Designing a minibinder for a Deinococcus acetyltransferase

A binder for this site on a Deinococcus acetyltransferase has to cover a chemically mixed surface. One helix presents greasy leucine and valine side chains right beside positively charged arginines, while the surrounding loops and strands offer backbone groups and acidic side chains. The problem is to bury the greasy parts without stripping water from polar groups that then find no partner.

The target sequence: MAALTLRPLRSGDEVTAARWGQNRDFCLANGWTPGLSERVLCRHWLGVMAGVGPGFLRLGIEEEGRLIGYTDLADLTRLSGEFGIALGEPATWGQGRGTRAGRLMLAHAFGPLGLREVRAEVHAPNTRSHALLRRLGFVRAGEGEPEPYRGERVAVLRYRLTRDSFIP

The starting minibinder, 78 residues long: SEAARFAFEAAVEFVREFLRKRGLAAPAPGKRRFELTLRNSDGSEAIVTVYAPSKADARRAVRNILKHVPRDVVLLPD

Every structure and binding outcome here was computed rather than measured. A script chose the mutations, and each variant was compared with the best design so far, called the parent sequence.

The first variant paired arginine 22 to tyrosine with arginine 71 to histidine, which was predicted to strongly disfavor complex formation. In the binder's first helix, Arg22 had hydrogen-bonded to target Thr33, while Arg71, in a loop, had formed a salt bridge with target Asp75. A mostly neutral histidine is a poor partner for aspartate, but the variant had no reliable pose and neither mutation was tested alone.

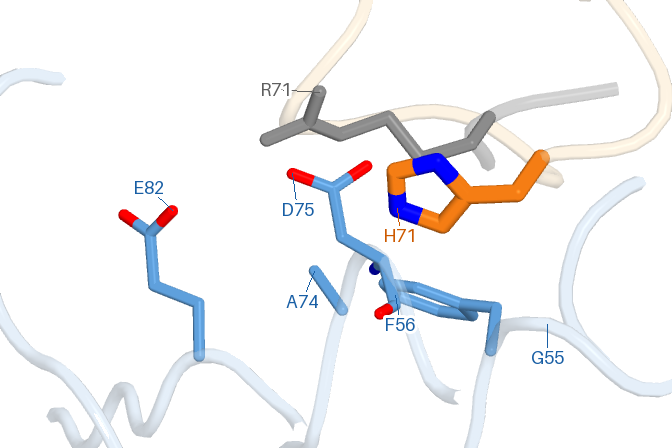
Arginine 71 to histidine, with the old side chain in gray, the new one in orange, and target Gly55, Phe56, Asp75 and Glu82 in blue. Here and below, any dashes link polar atoms that lie close in one sampled model; the text goes by what most predictions agree on, which may be fewer bonds.

Alanine 4 to arginine greatly weakened predicted binding. Ala4, early in the binder's first helix, had no lasting target contact, and the mutant could not be placed confidently, so the contacts did not explain the loss.

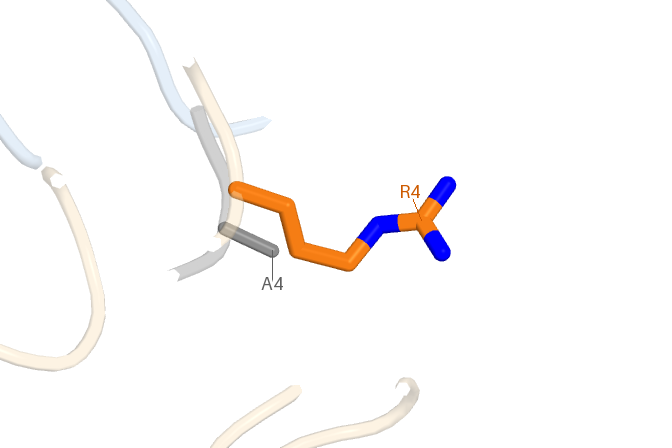
Alanine 4 to arginine, with no target residue near enough to draw.

Per the model, phenylalanine 6 to glutamine probably lowered affinity sharply. The binder's ring had rested on target Leu46 and Gly47, and no dependable pose emerged without it. Glycine leaves an open patch on a helix, which a flat ring plausibly covers better than a polar amide.

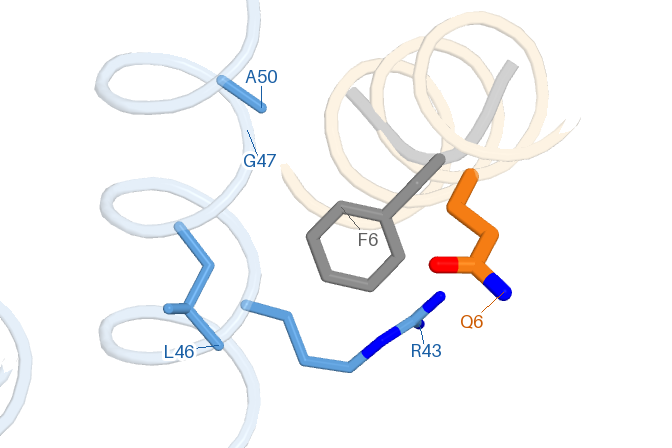
Phenylalanine 6 to glutamine, beside target Arg43, Leu46, Gly47 and Ala50.

Swapped into the parent sequence, phenylalanine 14 to asparagine and lysine 67 to asparagine severely impaired modelled binding. Binder Phe14 had nestled among target Trp32, Leu36, Val40 and His44, whereas the small, polar Asn14 found no stable partner. In the binder's second helix, position 67 traded a salt bridge with target Glu147 for backbone hydrogen bonds to His44 and Arg58 and contact with Val48 and Phe56. These came in a different pose and apparently did not repay the losses.

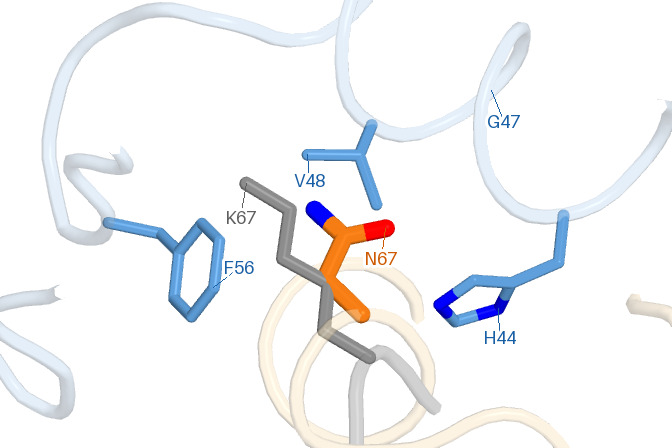
Lysine 67 to asparagine near target His44, Val48 and Phe56, with the old binder laid onto the new pose.

Alanine 3 to glycine with proline 70 to isoleucine was expected to disfavor complex formation heavily. Binder position 3 only grazed the target either way, while loop position 70 left target Val48 and Phe56 for His44 as the pose shifted. Adding glycine can loosen a helix and removing proline can loosen a loop, so either might have contributed.

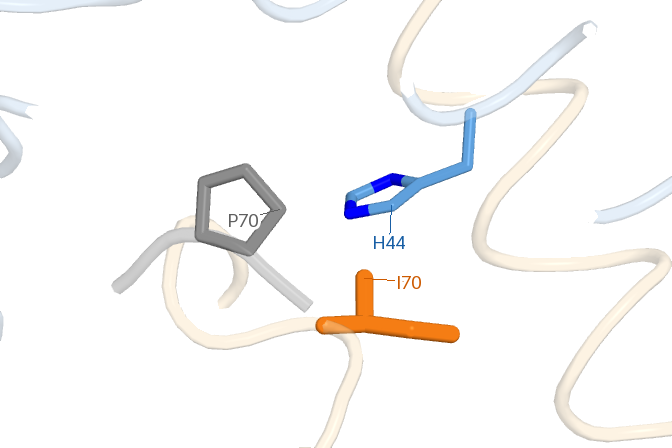
Proline 70 to isoleucine near target His44, with the old binder laid onto the new pose.

Lysine 67 to asparagine plus arginine 71 to threonine greatly weakened computed binding. The original residues had formed salt bridges with target Glu147 and Asp75, respectively. Short, neutral replacements cannot do that, which may be why no convincing pose remained.

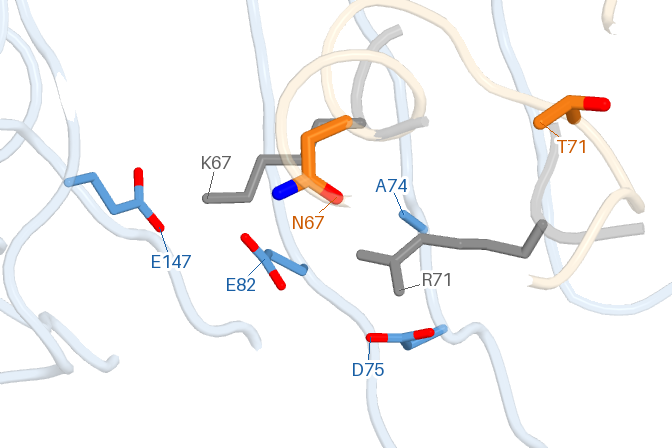
Arginine 71 to threonine and lysine 67 to asparagine, laid onto the earlier pose near target Asp75, Glu82 and Glu147.

According to the model, glutamate 17 to glutamine probably cut affinity steeply. Binder Glu17 had lain against target Leu36 and Val40 and hydrogen-bonded to the side chain and backbone of Ser37. The variant's placement was uncertain, but glutamine is nearly the same size, suggesting that the charged hydrogen-bond acceptor mattered.

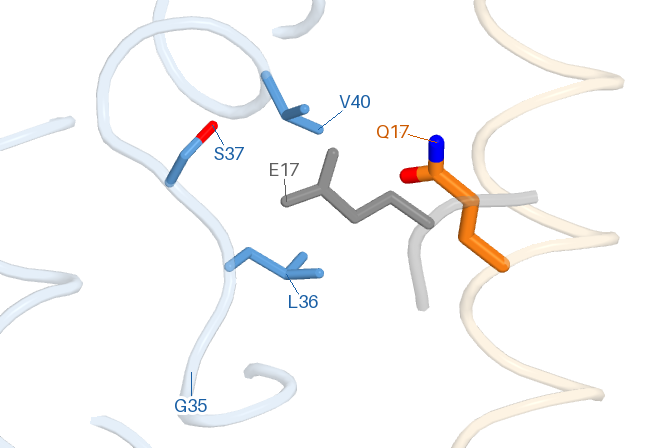
Glutamate 17 to glutamine, beside target Leu36, Ser37 and Val40.

Introduced into the parent sequence, phenylalanine 6 to leucine badly impaired predicted binding. With the ring gone from target Leu46 and Gly47, the binder had no trustworthy pose. Greasiness alone was apparently not enough here.

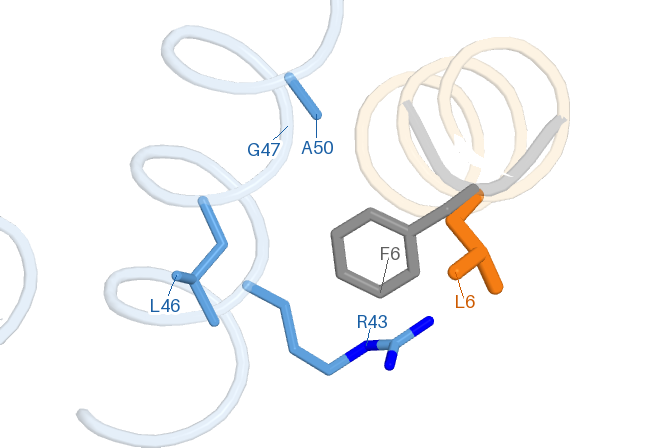
Phenylalanine 6 to leucine, laid onto the earlier pose near target Arg43, Leu46 and Gly47.

Alanine 10 to asparagine likely disfavored complex formation, by a wide computed margin. Binder Ala10 had sat against target Arg43. A larger side chain may have crowded that spot, though there was no firm pose to confirm it.

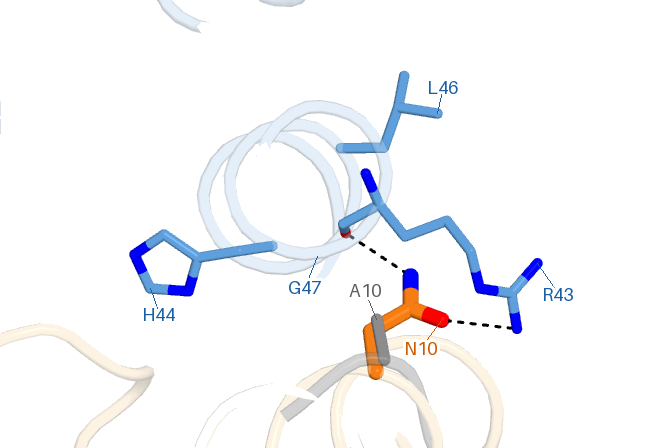
Alanine 10 to asparagine, beside target Arg43, His44, Leu46 and Gly47.

Phenylalanine 18 to threonine strengthened predicted binding, and this variant became the parent sequence. Binder Phe18 had touched target Trp32, Thr33 and Leu36, while Thr18 kept only Thr33. Binder Phe14 and Glu17 also lost some packing, but Arg60 gained contact with target Glu145. Perhaps the smaller side chain let the binder settle more comfortably, since the contacts alone did not explain the gain.

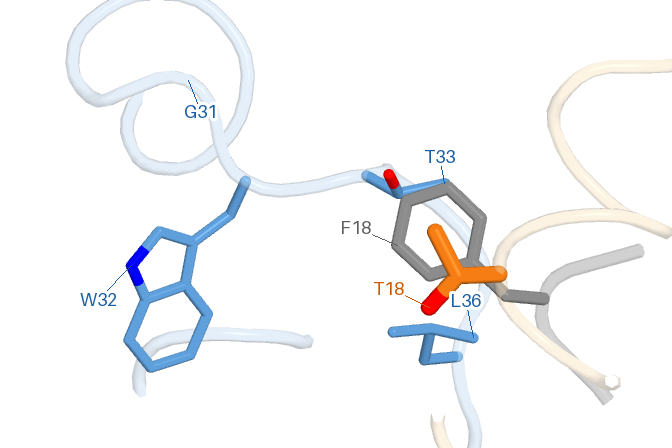
Phenylalanine 18 to threonine, beside target Trp32, Thr33 and Leu36.

Per the model, alanine 4 to arginine probably boosted affinity in this new background, and it was kept. Where alanine had made no steady contact, arginine just brushed target Val52. So light a touch explains little, but the reversal showed that this mutation's effect depended on the residue at binder position 18.

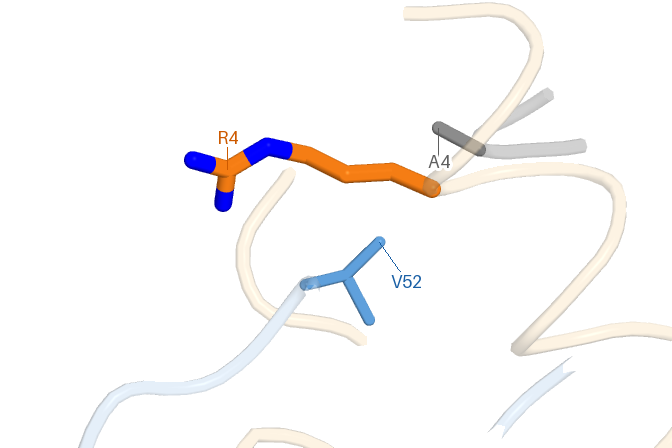
Alanine 4 to arginine, beside target Val52.

Swapped into the parent sequence, asparagine 64 to glutamine did not appreciably alter modelled binding and was set aside. This second-helix position exchanged a hydrogen bond to target Glu147 for packing against it, and binder Lys67 gained a salt bridge with target Glu82. The changes may have cancelled out.

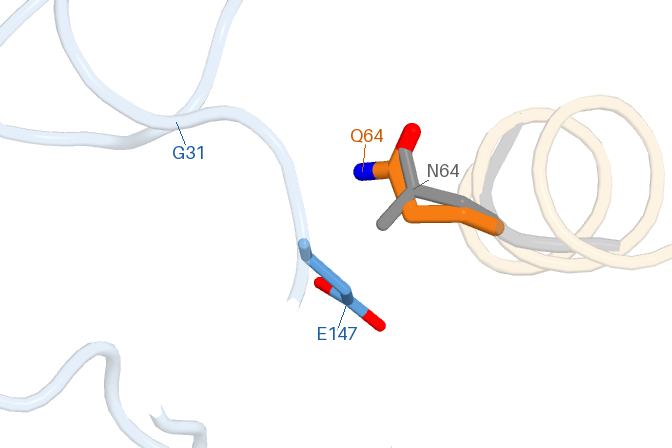
Asparagine 64 to glutamine, beside target Gly31 and Glu147.

Phenylalanine 14 to leucine with lysine 21 to arginine was predicted to disfavor complex formation. Binder position 14 kept target His44 but exchanged Leu36 for Val40. Position 21 stayed against target Gly35, adding a hydrogen bond to its backbone and contact with Thr33. Losing the aromatic ring may have outweighed those gains, although the mutations were not separated.

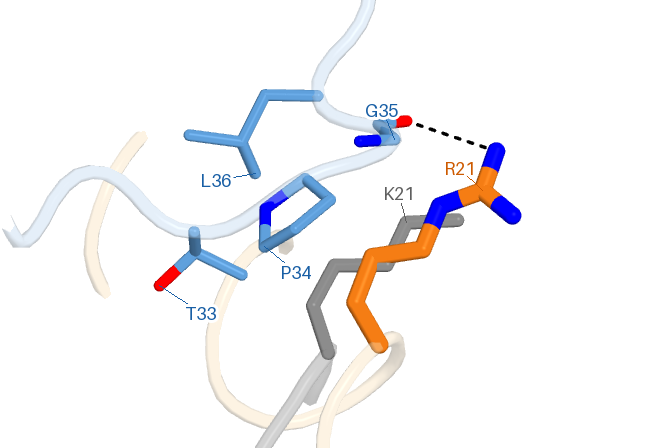
Lysine 21 to arginine, beside target Thr33, Pro34, Gly35 and Leu36.

Phenylalanine 6 to leucine, tried on the updated parent sequence, weakened predicted binding. Binder Phe6 had spanned target Arg43, Leu46 and Gly47, and leucine held none of them steadily, presumably lacking the ring's reach and flat face.

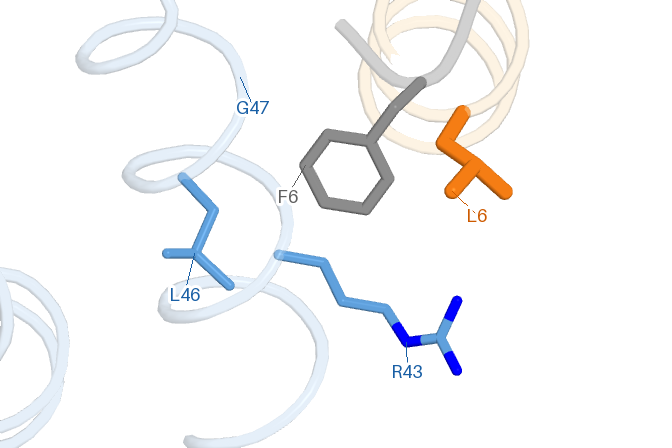
Phenylalanine 6 to leucine, beside target Arg43, Leu46 and Gly47.

In the model, serine 44 to glutamate with asparagine 64 to glutamine probably raised affinity, and both were carried forward. Binder position 44, on a strand, had no steady target contact before or after. Gln64 again replaced a hydrogen bond to target Glu147 with packing, and binder Arg4 gained a hydrogen bond to the backbone of target Val52. Because Gln64 alone had been neutral, Glu44 seemed to matter, by itself or in combination, through some indirect route.

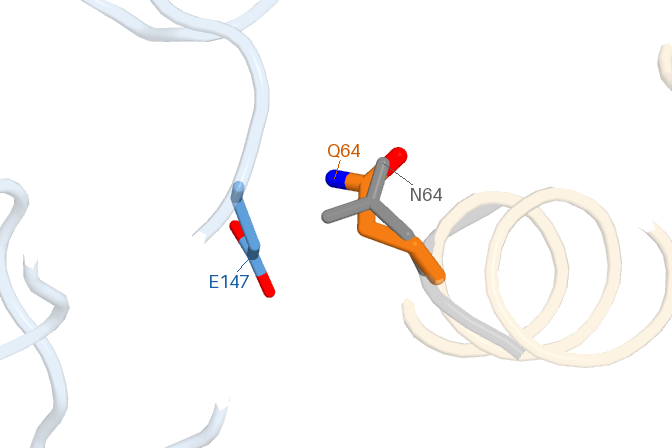
Asparagine 64 to glutamine, beside target Glu147.

Placed in the parent sequence, glutamate 17 to tyrosine and lysine 21 to serine severely impaired computed binding. Binder Tyr17 kept target Val40 and hydrogen-bonded to Arg39, but gave up Leu36 and the Ser37 backbone. Binder Ser21 left target Gly35 for a hydrogen bond to the Pro34 backbone. The binder's Arg4, Phe6 and Ala10 all lost contacts too, suggesting a disturbance along the helix.

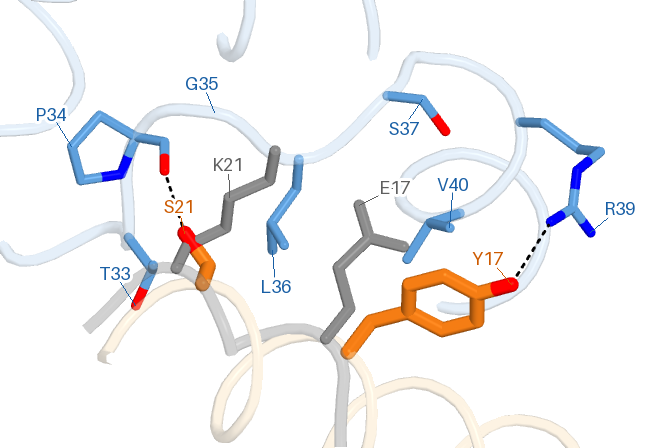
Glutamate 17 to tyrosine and lysine 21 to serine, beside target Pro34, Gly35, Ser37, Arg39 and Val40.

Glutamate 13 to isoleucine likely disfavored formation of the modelled complex. Binder Glu13 had formed salt bridges with target Arg39 and Arg43, whereas isoleucine merely leaned on Val40 and Arg43, and other first-helix contacts slipped. Hydrophobic packing seemed a poor substitute for charge pairing here.

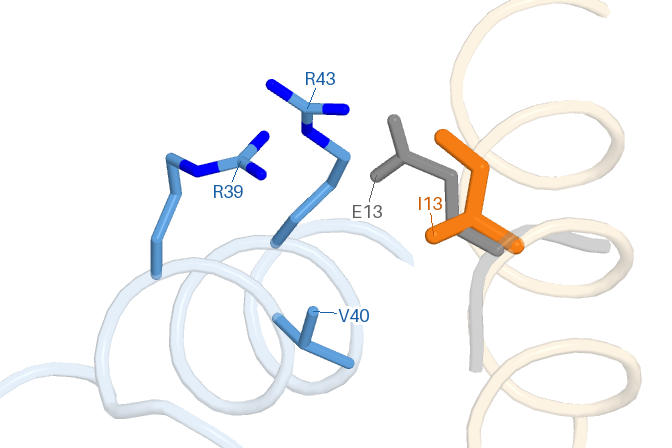
Glutamate 13 to isoleucine, beside target Arg39, Val40 and Arg43.

Arginine 4 to lysine left predicted binding about unchanged and was not adopted. Lysine still lay against target Val52 but lost the hydrogen bond to its backbone, which suggests that this bond contributed little.

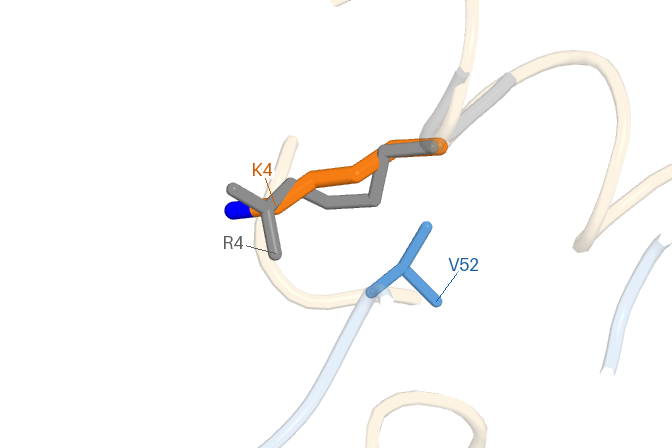
Arginine 4 to lysine, beside target Val52.

The best design overall carried Arg4, Thr18, Glu44 and Gln64. It was predicted to bind far better than the starting minibinder, with a confidently modelled interface.

Its sequence: SEARRFAFEAAVEFVRETLRKRGLAAPAPGKRRFELTLRNSDGEEAIVTVYAPSKADARRAVRQILKHVPRDVVLLPD

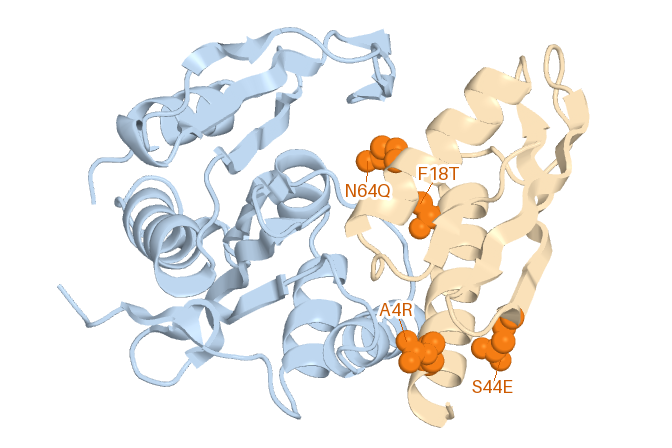
The final complex, with the target in pale blue, the binder in pale orange, and side chains that differ from the start as orange spheres.

For this target, the predictions favor a binder whose first helix matches the site's alternating chemistry. That means an aromatic ring at 6 over target Leu46 and Gly47, a small residue at 10 against Arg43, and probably another ring at 14 among Leu36, Val40 and His44. Glutamate suits binder position 13, facing target Arg39 and Arg43, and position 17, facing the Ser37 backbone. Threonine is preferred to phenylalanine at 18, and with it in place, a long, positive side chain at 4 can reach target Val52.

With less certainty, because the evidence came from paired mutations, the predictions favor positive binder residues at 67, near target Glu82 and Glu121, and at 71, near Asp75. The same caution applies to the binder's Pro70 against target Val48, and to its Glu44 alongside Gln64. The changes they discourage are neutralizing the first helix's interface glutamates, shrinking the rings at 6 and 14, and crowding position 10.